# Side-chain substitutions in a minibinder against a four-helix bundle protein

The target was a four-helix bundle protein from Candidatus Berkelbacteria: MDIIHFAKLLNFDTINQILLRQLIGSATSVSANIVEAFGSGTKKGFLNFFSIAHKSAKETLYWLYIFRETKIVSQKKLEKLIEQCSELNKMIVASILTIKGKR

The starting design was a 90-residue minibinder: MEEEVEELVEELIEELEEVLEEIDEDGDEFLAAIVLPLLGFVRALIDAVLGDDDDDDDEESEKKKKLKKKADKKLEKAAKKAEKYKKKLQ

Predicted structure:
Amino acid sequence: MDIIHFAKLLNFDTINQILLRQLIGSATSVSANIVEAFGSGTKKGFLNFFSIAHKSAKETLYWLYIFRETKIVSQKKLEKLIEQCSELNKMIVASILTIKGKR
Amino acid sequence: MEEEVEELVEELIEELEEVLEEIDEDGDEFLAAIVLPLLGFVRALIDAVLGDDDDDDDEESEKKKKLKKKADKKLEKAAKKAEKYKKKLQ
Repeated sequence: MDIIHFAKLLNFDTINQILLRQLIGSATSVSANIVEAFGSGTKKGFLNFFSIAHKSAKETLYWLYIFRETKIVSQKKLEKLIEQCSELNKMIVASILTIKGKR
Repeated sequence: MEEEVEELVEELIEELEEVLEEIDEDGDEFLAAIVLPLLGFVRALIDAVLGDDDDDDDEESEKKKKLKKKADKKLEKAAKKAEKYKKKLQ
């Protein structure tokens, strides 16, 4: 194993750490904005924070698809995570539509 | 190196705890309906990031196991609360 091969391994590990940070950060943003939505106390505030949570959930799904291409994590665990993230995104959208439809 | 990832996971757990406290205090039906999908996603994320990728008992592996145990305990408590709320709404 030469020095060039070792340097490539280090860069690959660094890239994975960056991708993991982006993934966890966007997932945390989903949770934080859901909390903010319920704390807002107004219909307008709720819709605003849930809209941000929706955007963050889509970003999380995007990073999951990129992460799947790296093949570092178990594909079975990753597909389950993608499925769960997609379900969460659907429930966020459903919550937004329900509130807009309420009278 | 992985210390940043572990800090982010701890932040995610803390946000989850805050979501749980919202269920306790205000009991909104939308909160209950969102919490179960959120818990399922967080559990899957923690399993993917902190799951058993090796059997070594080194310091880093031990830290991951401890964090995962903490997260699993909180997630189980959250799931029981969310199911209780969901049943009340039916």

The site lay along the target's helices. Binder helix 1 followed target R21, I24, T28, A32 and V35, while helix 2 covered a largely hydrophobic surface that included target F38, F46, L81, L88 and M91.

Structures and binding effects were computed, not measured, with each outcome reflecting a model's judgment of the interface. Every variant was made from the current lead, the best design up to that point, and compared with it.

## Variant 1: E2->D, E22->Q

In binder helix 1, E2 grazed target Q17 and E22 grazed target V35. The substitutions were predicted to be tolerated, without displacing the starting design. D2 hydrogen-bonded to target Q17, and Q22 made only light contacts. An exposed hydrogen bond competes with water, which may be why this one added little.

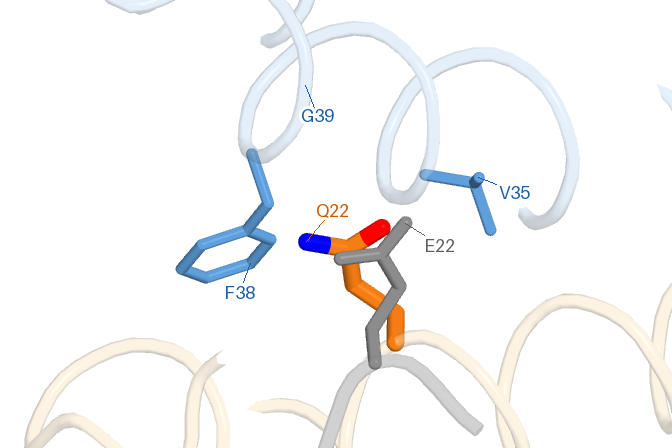
E22->Q beside target V35, F38 and G39, with the old side chain gray, the new one orange and target residues blue. These views use one predicted model apiece and draw its polar contacts as dashes; a bond that most other predictions lack is treated as absent in the text.

## Variant 2: A33->E, G40->P

Binder A33 and G40, both in helix 2, lightly touched target M91 and Q84, respectively. The variant ranked worse and could not be placed reliably on the target. Proline may have distorted the helix, or glutamate may have been a poor neighbor for the nonpolar methionine.

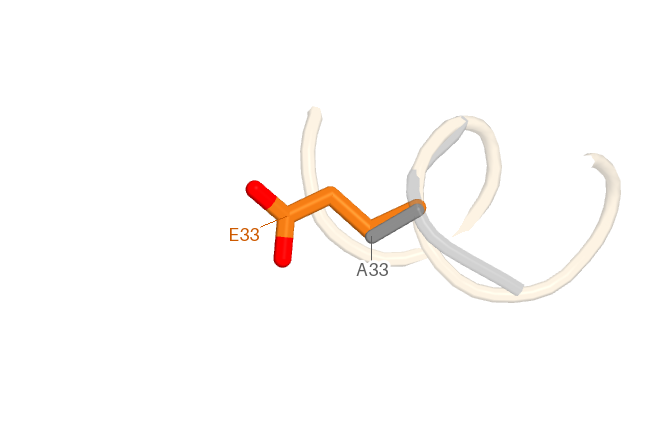
A close view of the binder's A33->E substitution.

## Variant 3: E18->V, V19->I, E22->K

Binder E18 and V19 rested against target V35, which E22 just reached. This combination was predicted to bind better and became the current lead. V18 and I19 both met target V35, K22 brushed target G39, and binder I34 gained contact with target F38. Replacing a carboxylate beside a valine with a nonpolar group plausibly helped, though no substitution was tested alone.

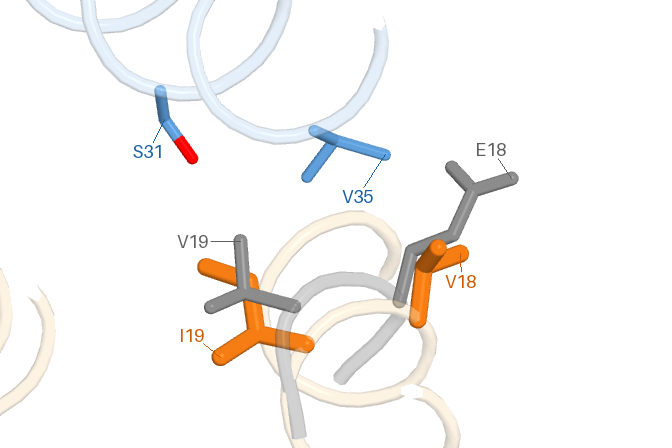
V19->I and E18->V with target S31 and V35.

## Variant 4: V9->F, D52->W

Binder V9 contacted target I24, and the loop residue D52 formed a salt bridge with target K77. The result was a poorer predicted binder. F9 still met target I24, while W52 lay against target I72 and V73. The added nonpolar contact may not have repaid the loss of the charge pair.

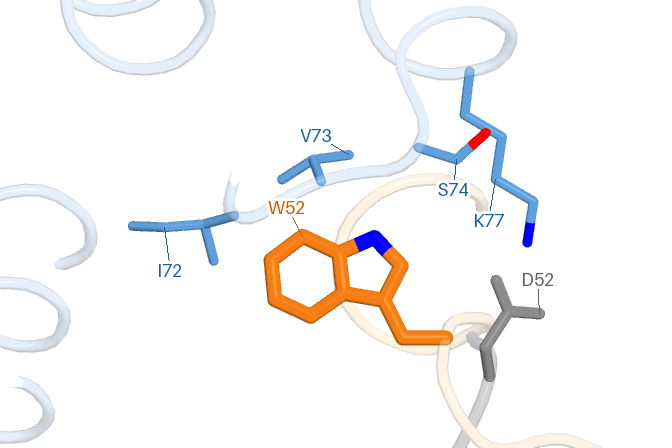
D52->W with target I72, V73, S74 and K77.

## Variant 5: E15->D, A44->Q, L45->I

Binder E15 touched target A32, A44 sat against target L81 and Q84, and L45 met target L23 and L81. Together, the changes were expected to hurt. D15 hydrogen-bonded to target S31 and the A32 backbone, Q44 added target K80, and I45 added target A27, while binder L8 lost target R21. These mostly added contacts did not explain the decline.

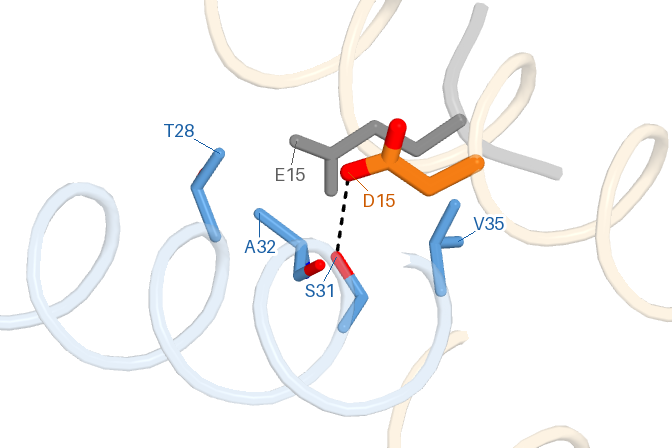
E15->D with target T28, S31, A32 and V35.

## Variant 6: L8->M, A33->M, L38->F

Binder L8 lay against target R21 and I24, A33 grazed target M91, and L38 contacted target I34 and L88. The variant was predicted to bind worse. Both methionines kept the old contacts, whereas F38 met target V30, S31 and L88. Binder I19 and I34 lost contacts, suggesting that the larger ring disturbed the packing nearby.

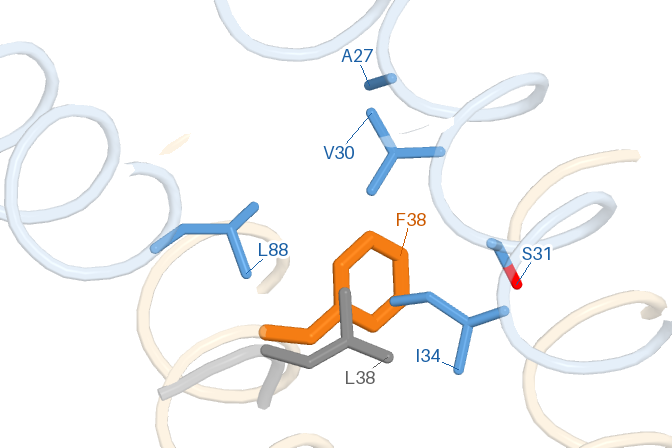
L38->F among target A27, V30, S31, I34 and L88.

## Variant 7: L8->Q, E15->H, L31->W

In the current lead, L8 met target R21 and I24, E15 met target A32, and L31 met target F38. The new design ranked better, and all three substitutions were carried forward.

Q8 hydrogen-bonded to target T28 and the G25 backbone, and H15 to target S31 and the A32 backbone. W31 spread across target A37, F38, F46 and F50, although binder F30 and I34 gave up some packing. The gain may have come from matching polar groups to an accessible stretch of helix, from fitting a broad ring to an aromatic cluster, or both.

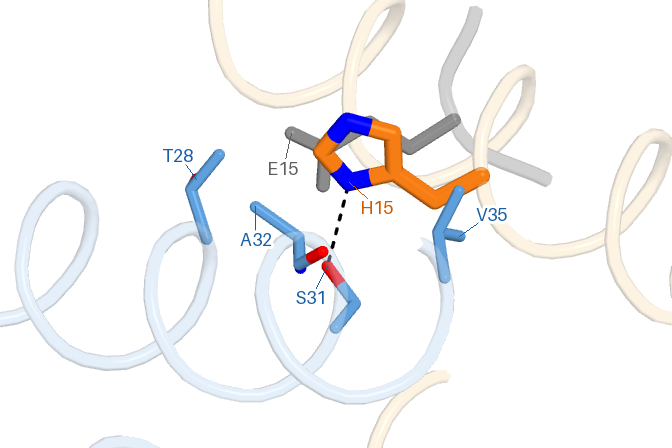
E15->H alongside target T28, S31, A32 and V35.

## Variant 8: E2->W, H15->T, W31->I

Binder E2 formed a salt bridge with target R21, H15 hydrogen-bonded to target S31 and A32, and W31 covered the aromatic cluster. Replacing them was predicted to be damaging. W2 found no lasting partner, T15 kept the bond to target S31 but lost the backbone bond, and I31 reached only target F38. The smaller side chains at 15 and 31 probably gave back some of the preceding gain.

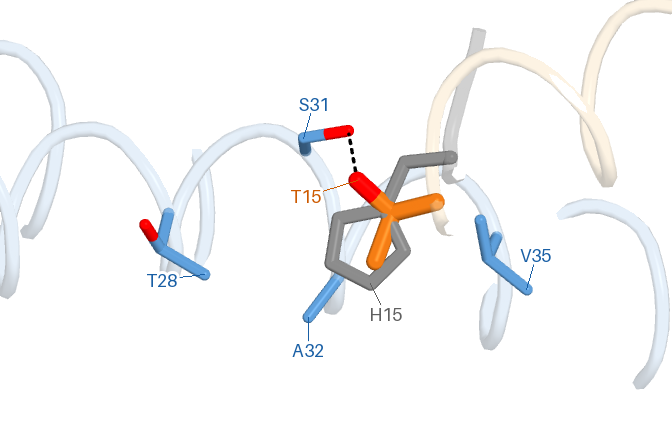
H15->T with target T28, S31, A32 and V35.

## Variant 9: E11->D, D47->A

Binder E11 leaned on target T28, and D47 on target K77. The variant ranked about the same, so the current lead stayed. Both shorter side chains only skimmed their partners, suggesting that neither contact contributed much.

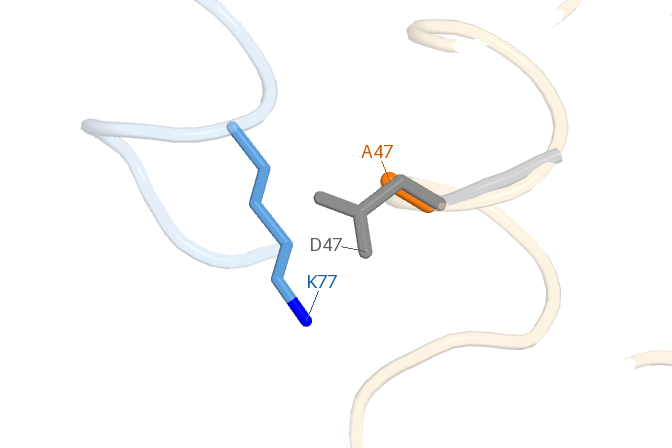
D47->A next to target K77.

## Variant 10: I23->F, F41->A

Binder I23 brushed target F38, while F41 sat in a pocket formed by target A27, T60, L81, Q84, C85 and L88. This pair was predicted to bind far worse, and no reliable bound arrangement emerged. Alanine would leave the pocket largely empty, a likely cause, though added bulk at 23 could have contributed.

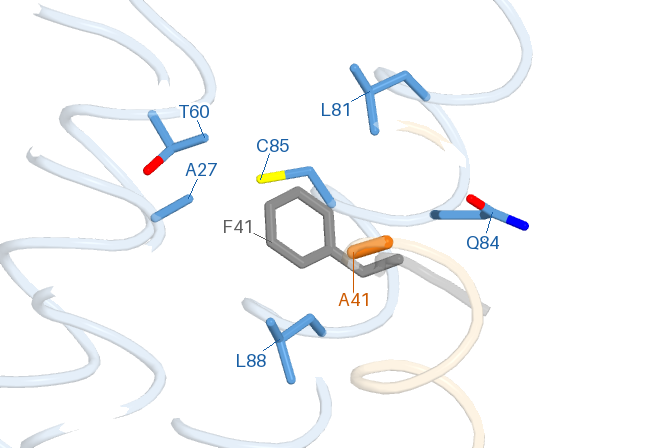
F41->A among target A27, T60, L81, Q84, C85 and L88.

## Variant 11: L12->A, L38->F, L45->A

Binder L12 touched target T28, L38 met target I34 and L88, and L45 met target L23, I24 and L81. The changes were expected to hurt greatly, and the binder's position became uncertain. Trimming two leucines presumably removed hydrophobic packing, while the ring at 38 may have crowded its neighbors.

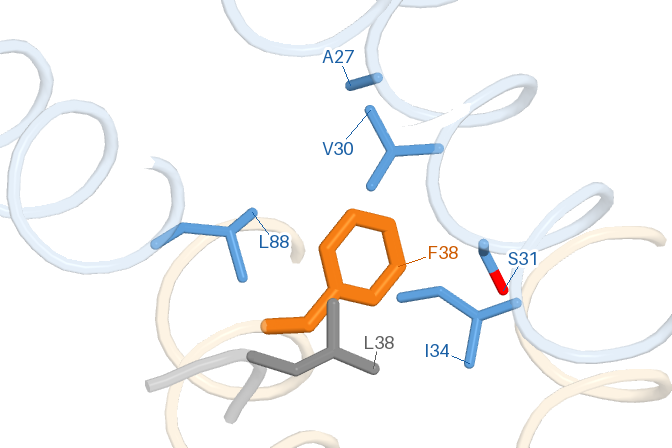
L38->F with target A27, V30, S31, I34 and L88.

## Variant 12: P37->A, G40->S

Within binder helix 2, P37 rested on target L88 and M91, and G40 grazed target Q84. The substitutions were predicted to be advantageous and entered the current lead. A37 and S40 kept the same partners; among shifts elsewhere, binder D47 gained a salt bridge to target K77. Proline and glycine both disfavor the middle of a helix, so a more regular helix was a plausible explanation.

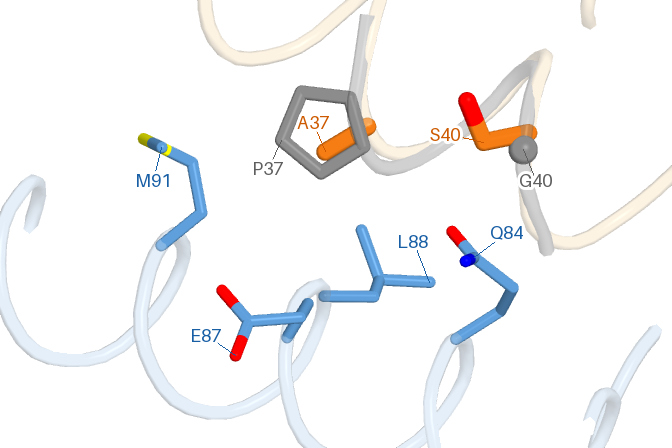
P37->A and G40->S with target Q84, E87, L88 and M91.

## Variant 13: A37->F, L45->N

Binder A37 faced target L88 and M91, and L45 lay among target L23, I24 and L81. The variant was a far poorer predicted binder, with no dependable placement. Phenylalanine may have been too large at 37, and asparagine would put a polar amide among side chains unable to hydrogen-bond with it.

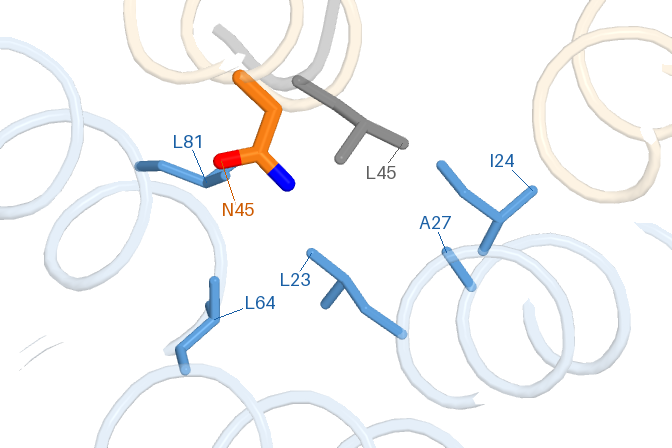
L45->N, overlaid on the earlier design's pose, with target L23, I24, A27, L64 and L81.

## Variant 14: H15->L, F41->N

Binder H15 hydrogen-bonded to target S31 and the A32 backbone, and F41 occupied the pocket beside target C85. The design ranked far worse, and its bound geometry was unresolved. Both changes probably mismatched their surroundings: leucine has no side-chain group for hydrogen bonding, and asparagine is small and polar for a mostly hydrophobic pocket.

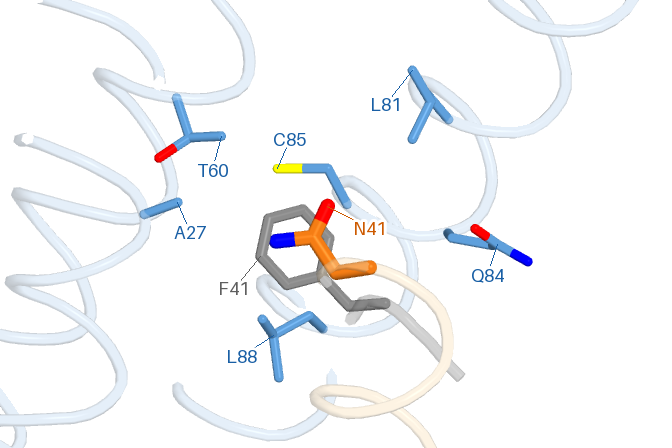
F41->N with target A27, T60, L81, Q84, C85 and L88.

## Variant 15: A44->F, L45->F

Binder A44 and L45 shared target L81, with A44 also touching target Q84 and L45 target L23 and I24. The two phenylalanines were predicted to be severely damaging. No convincing complex was obtained, perhaps because adjacent rings held the helices apart.

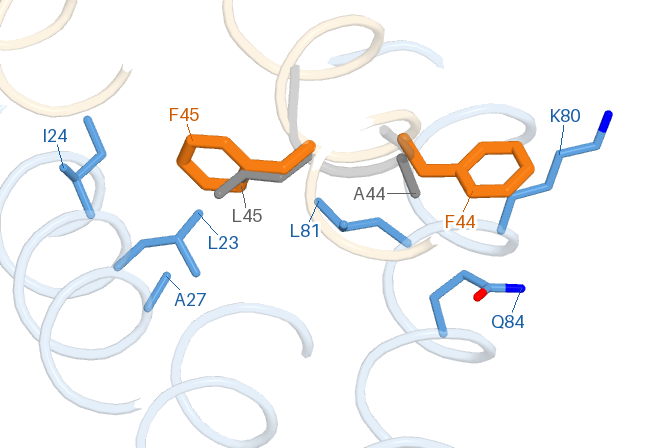
L45->F and A44->F with target L23, I24, A27, K80, L81 and Q84.

## Variant 16: L12->I, L45->M

Binder L12 now only skimmed target A27, T28 and S31, while L45 remained against target L23, I24 and L81. The variant was predicted to bind worse. I12 settled against target A27 and T28, and M45 traded target L23 for A27. Flexible methionine may have fitted this recess less well than leucine.

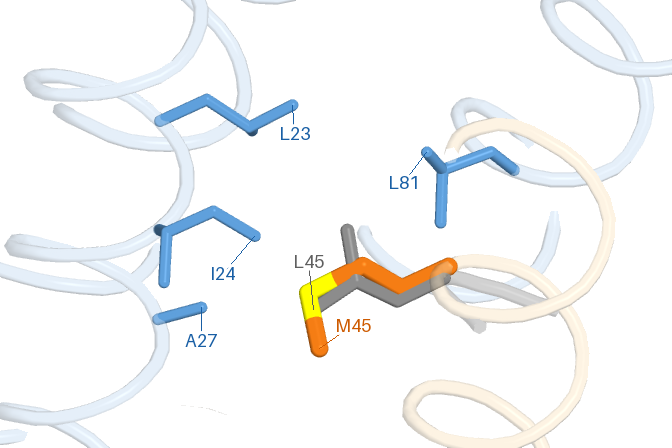
L45->M among target L23, I24, A27 and L81.

## Variant 17: I19->A, A32->M

Binder I19 contacted target I34 and V35, whereas binder A32 had no consistent target partner. The pair gave a better predicted binder, which became the current lead. A19 only brushed target V35 and F38, and M32 stayed without a partner. Binder I34 regained target M91, but binder F30 and A33 lost contacts. The contacts offered no clear reason for the improvement.

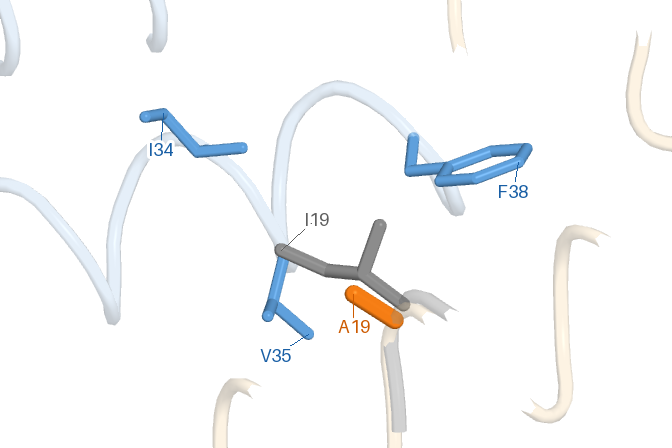
I19->A with target I34, V35 and F38.

## Variant 18: V5->E, E11->V, L12->I

Binder V5 touched target L20, E11 touched target T28, and L12 lay loosely near target A27, T28 and S31. The changes were expected to make little difference and were not kept. E5 formed a salt bridge with target R21 and I12 packed more closely, but V11 loosened from target T28 and binder E4 lost packing against target R21. Gains and losses may have cancelled. The tolerance of I12 here pointed toward M45 as the liability in variant 16.

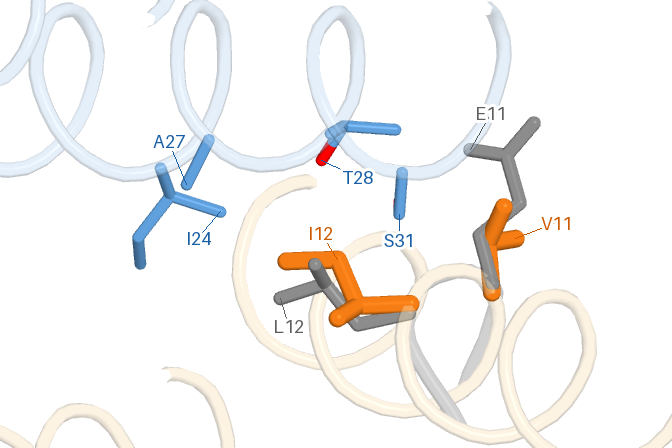
L12->I and E11->V with target I24, A27, T28 and S31.

## Variant 19: E11->D, F30->I, A44->K

Binder E11 met target T28, F30 met target F46 and S95, and A44 met target L81 and Q84. This variant ranked far worse. D11 only grazed target T28, I30 lost target F46, and K44 exchanged target L81 for K80. Since E11->D had been tolerated in variant 9, the likelier causes were the lost aromatic contact and the meeting of two positively charged lysines.

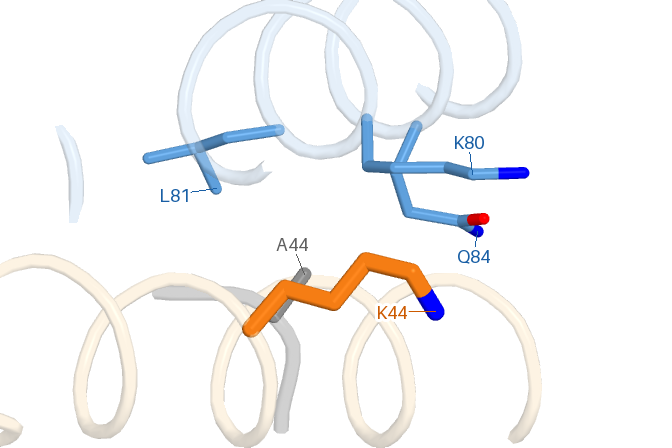
A44->K with target K80, L81 and Q84.

## The final design

Variant 17 was the best design overall and ranked far better than the start. Its sequence was: MEEEVEEQVEELIEHLEVALEKIDEDGDEFWMAIVLALLSFVRALIDAVLGDDDDDDDEESEKKKKLKKKADKKLEKAAKKAEKYKKKLQ

Relative to the starting binder, it carried L8->Q, E15->H, E18->V, V19->A, E22->K, L31->W, A32->M, P37->A and G40->S. Its interface was predicted with confidence.

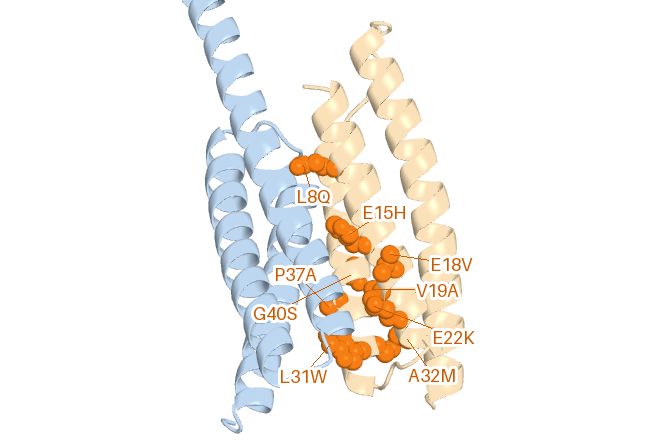
The whole final complex, with the target pale blue, the binder pale orange and side chains that differ from the start as orange spheres.

## What this target wants from a binder

The predictions favored a closely fitted hydrophobic face on binder helix 2: F41 in the pocket around target C85 and L88, L45 against target L23, I24 and L81, and F30 and W31 at the aromatic cluster around target F46. Between these, they favored the binder's aliphatic I34 and L38, small alanines at 37 and 44, and a helix free of proline.

On binder helix 1, they favored Q8 and H15 hydrogen-bonding to the target's G25 backbone, S31 side chain and A32 backbone, with nonpolar V18 beside target V35. Binder position 19 did not need bulk, and positions 2, 11 and 47 accepted some change.

The predictions argued against shrinking the binder's aromatics at 30, 31 or 41, placing bulkier residues at 37, 38 or 44, or replacing L45, even with isoleucine or methionine. Because every variant combined substitutions, these preferences for individual positions remain inferences.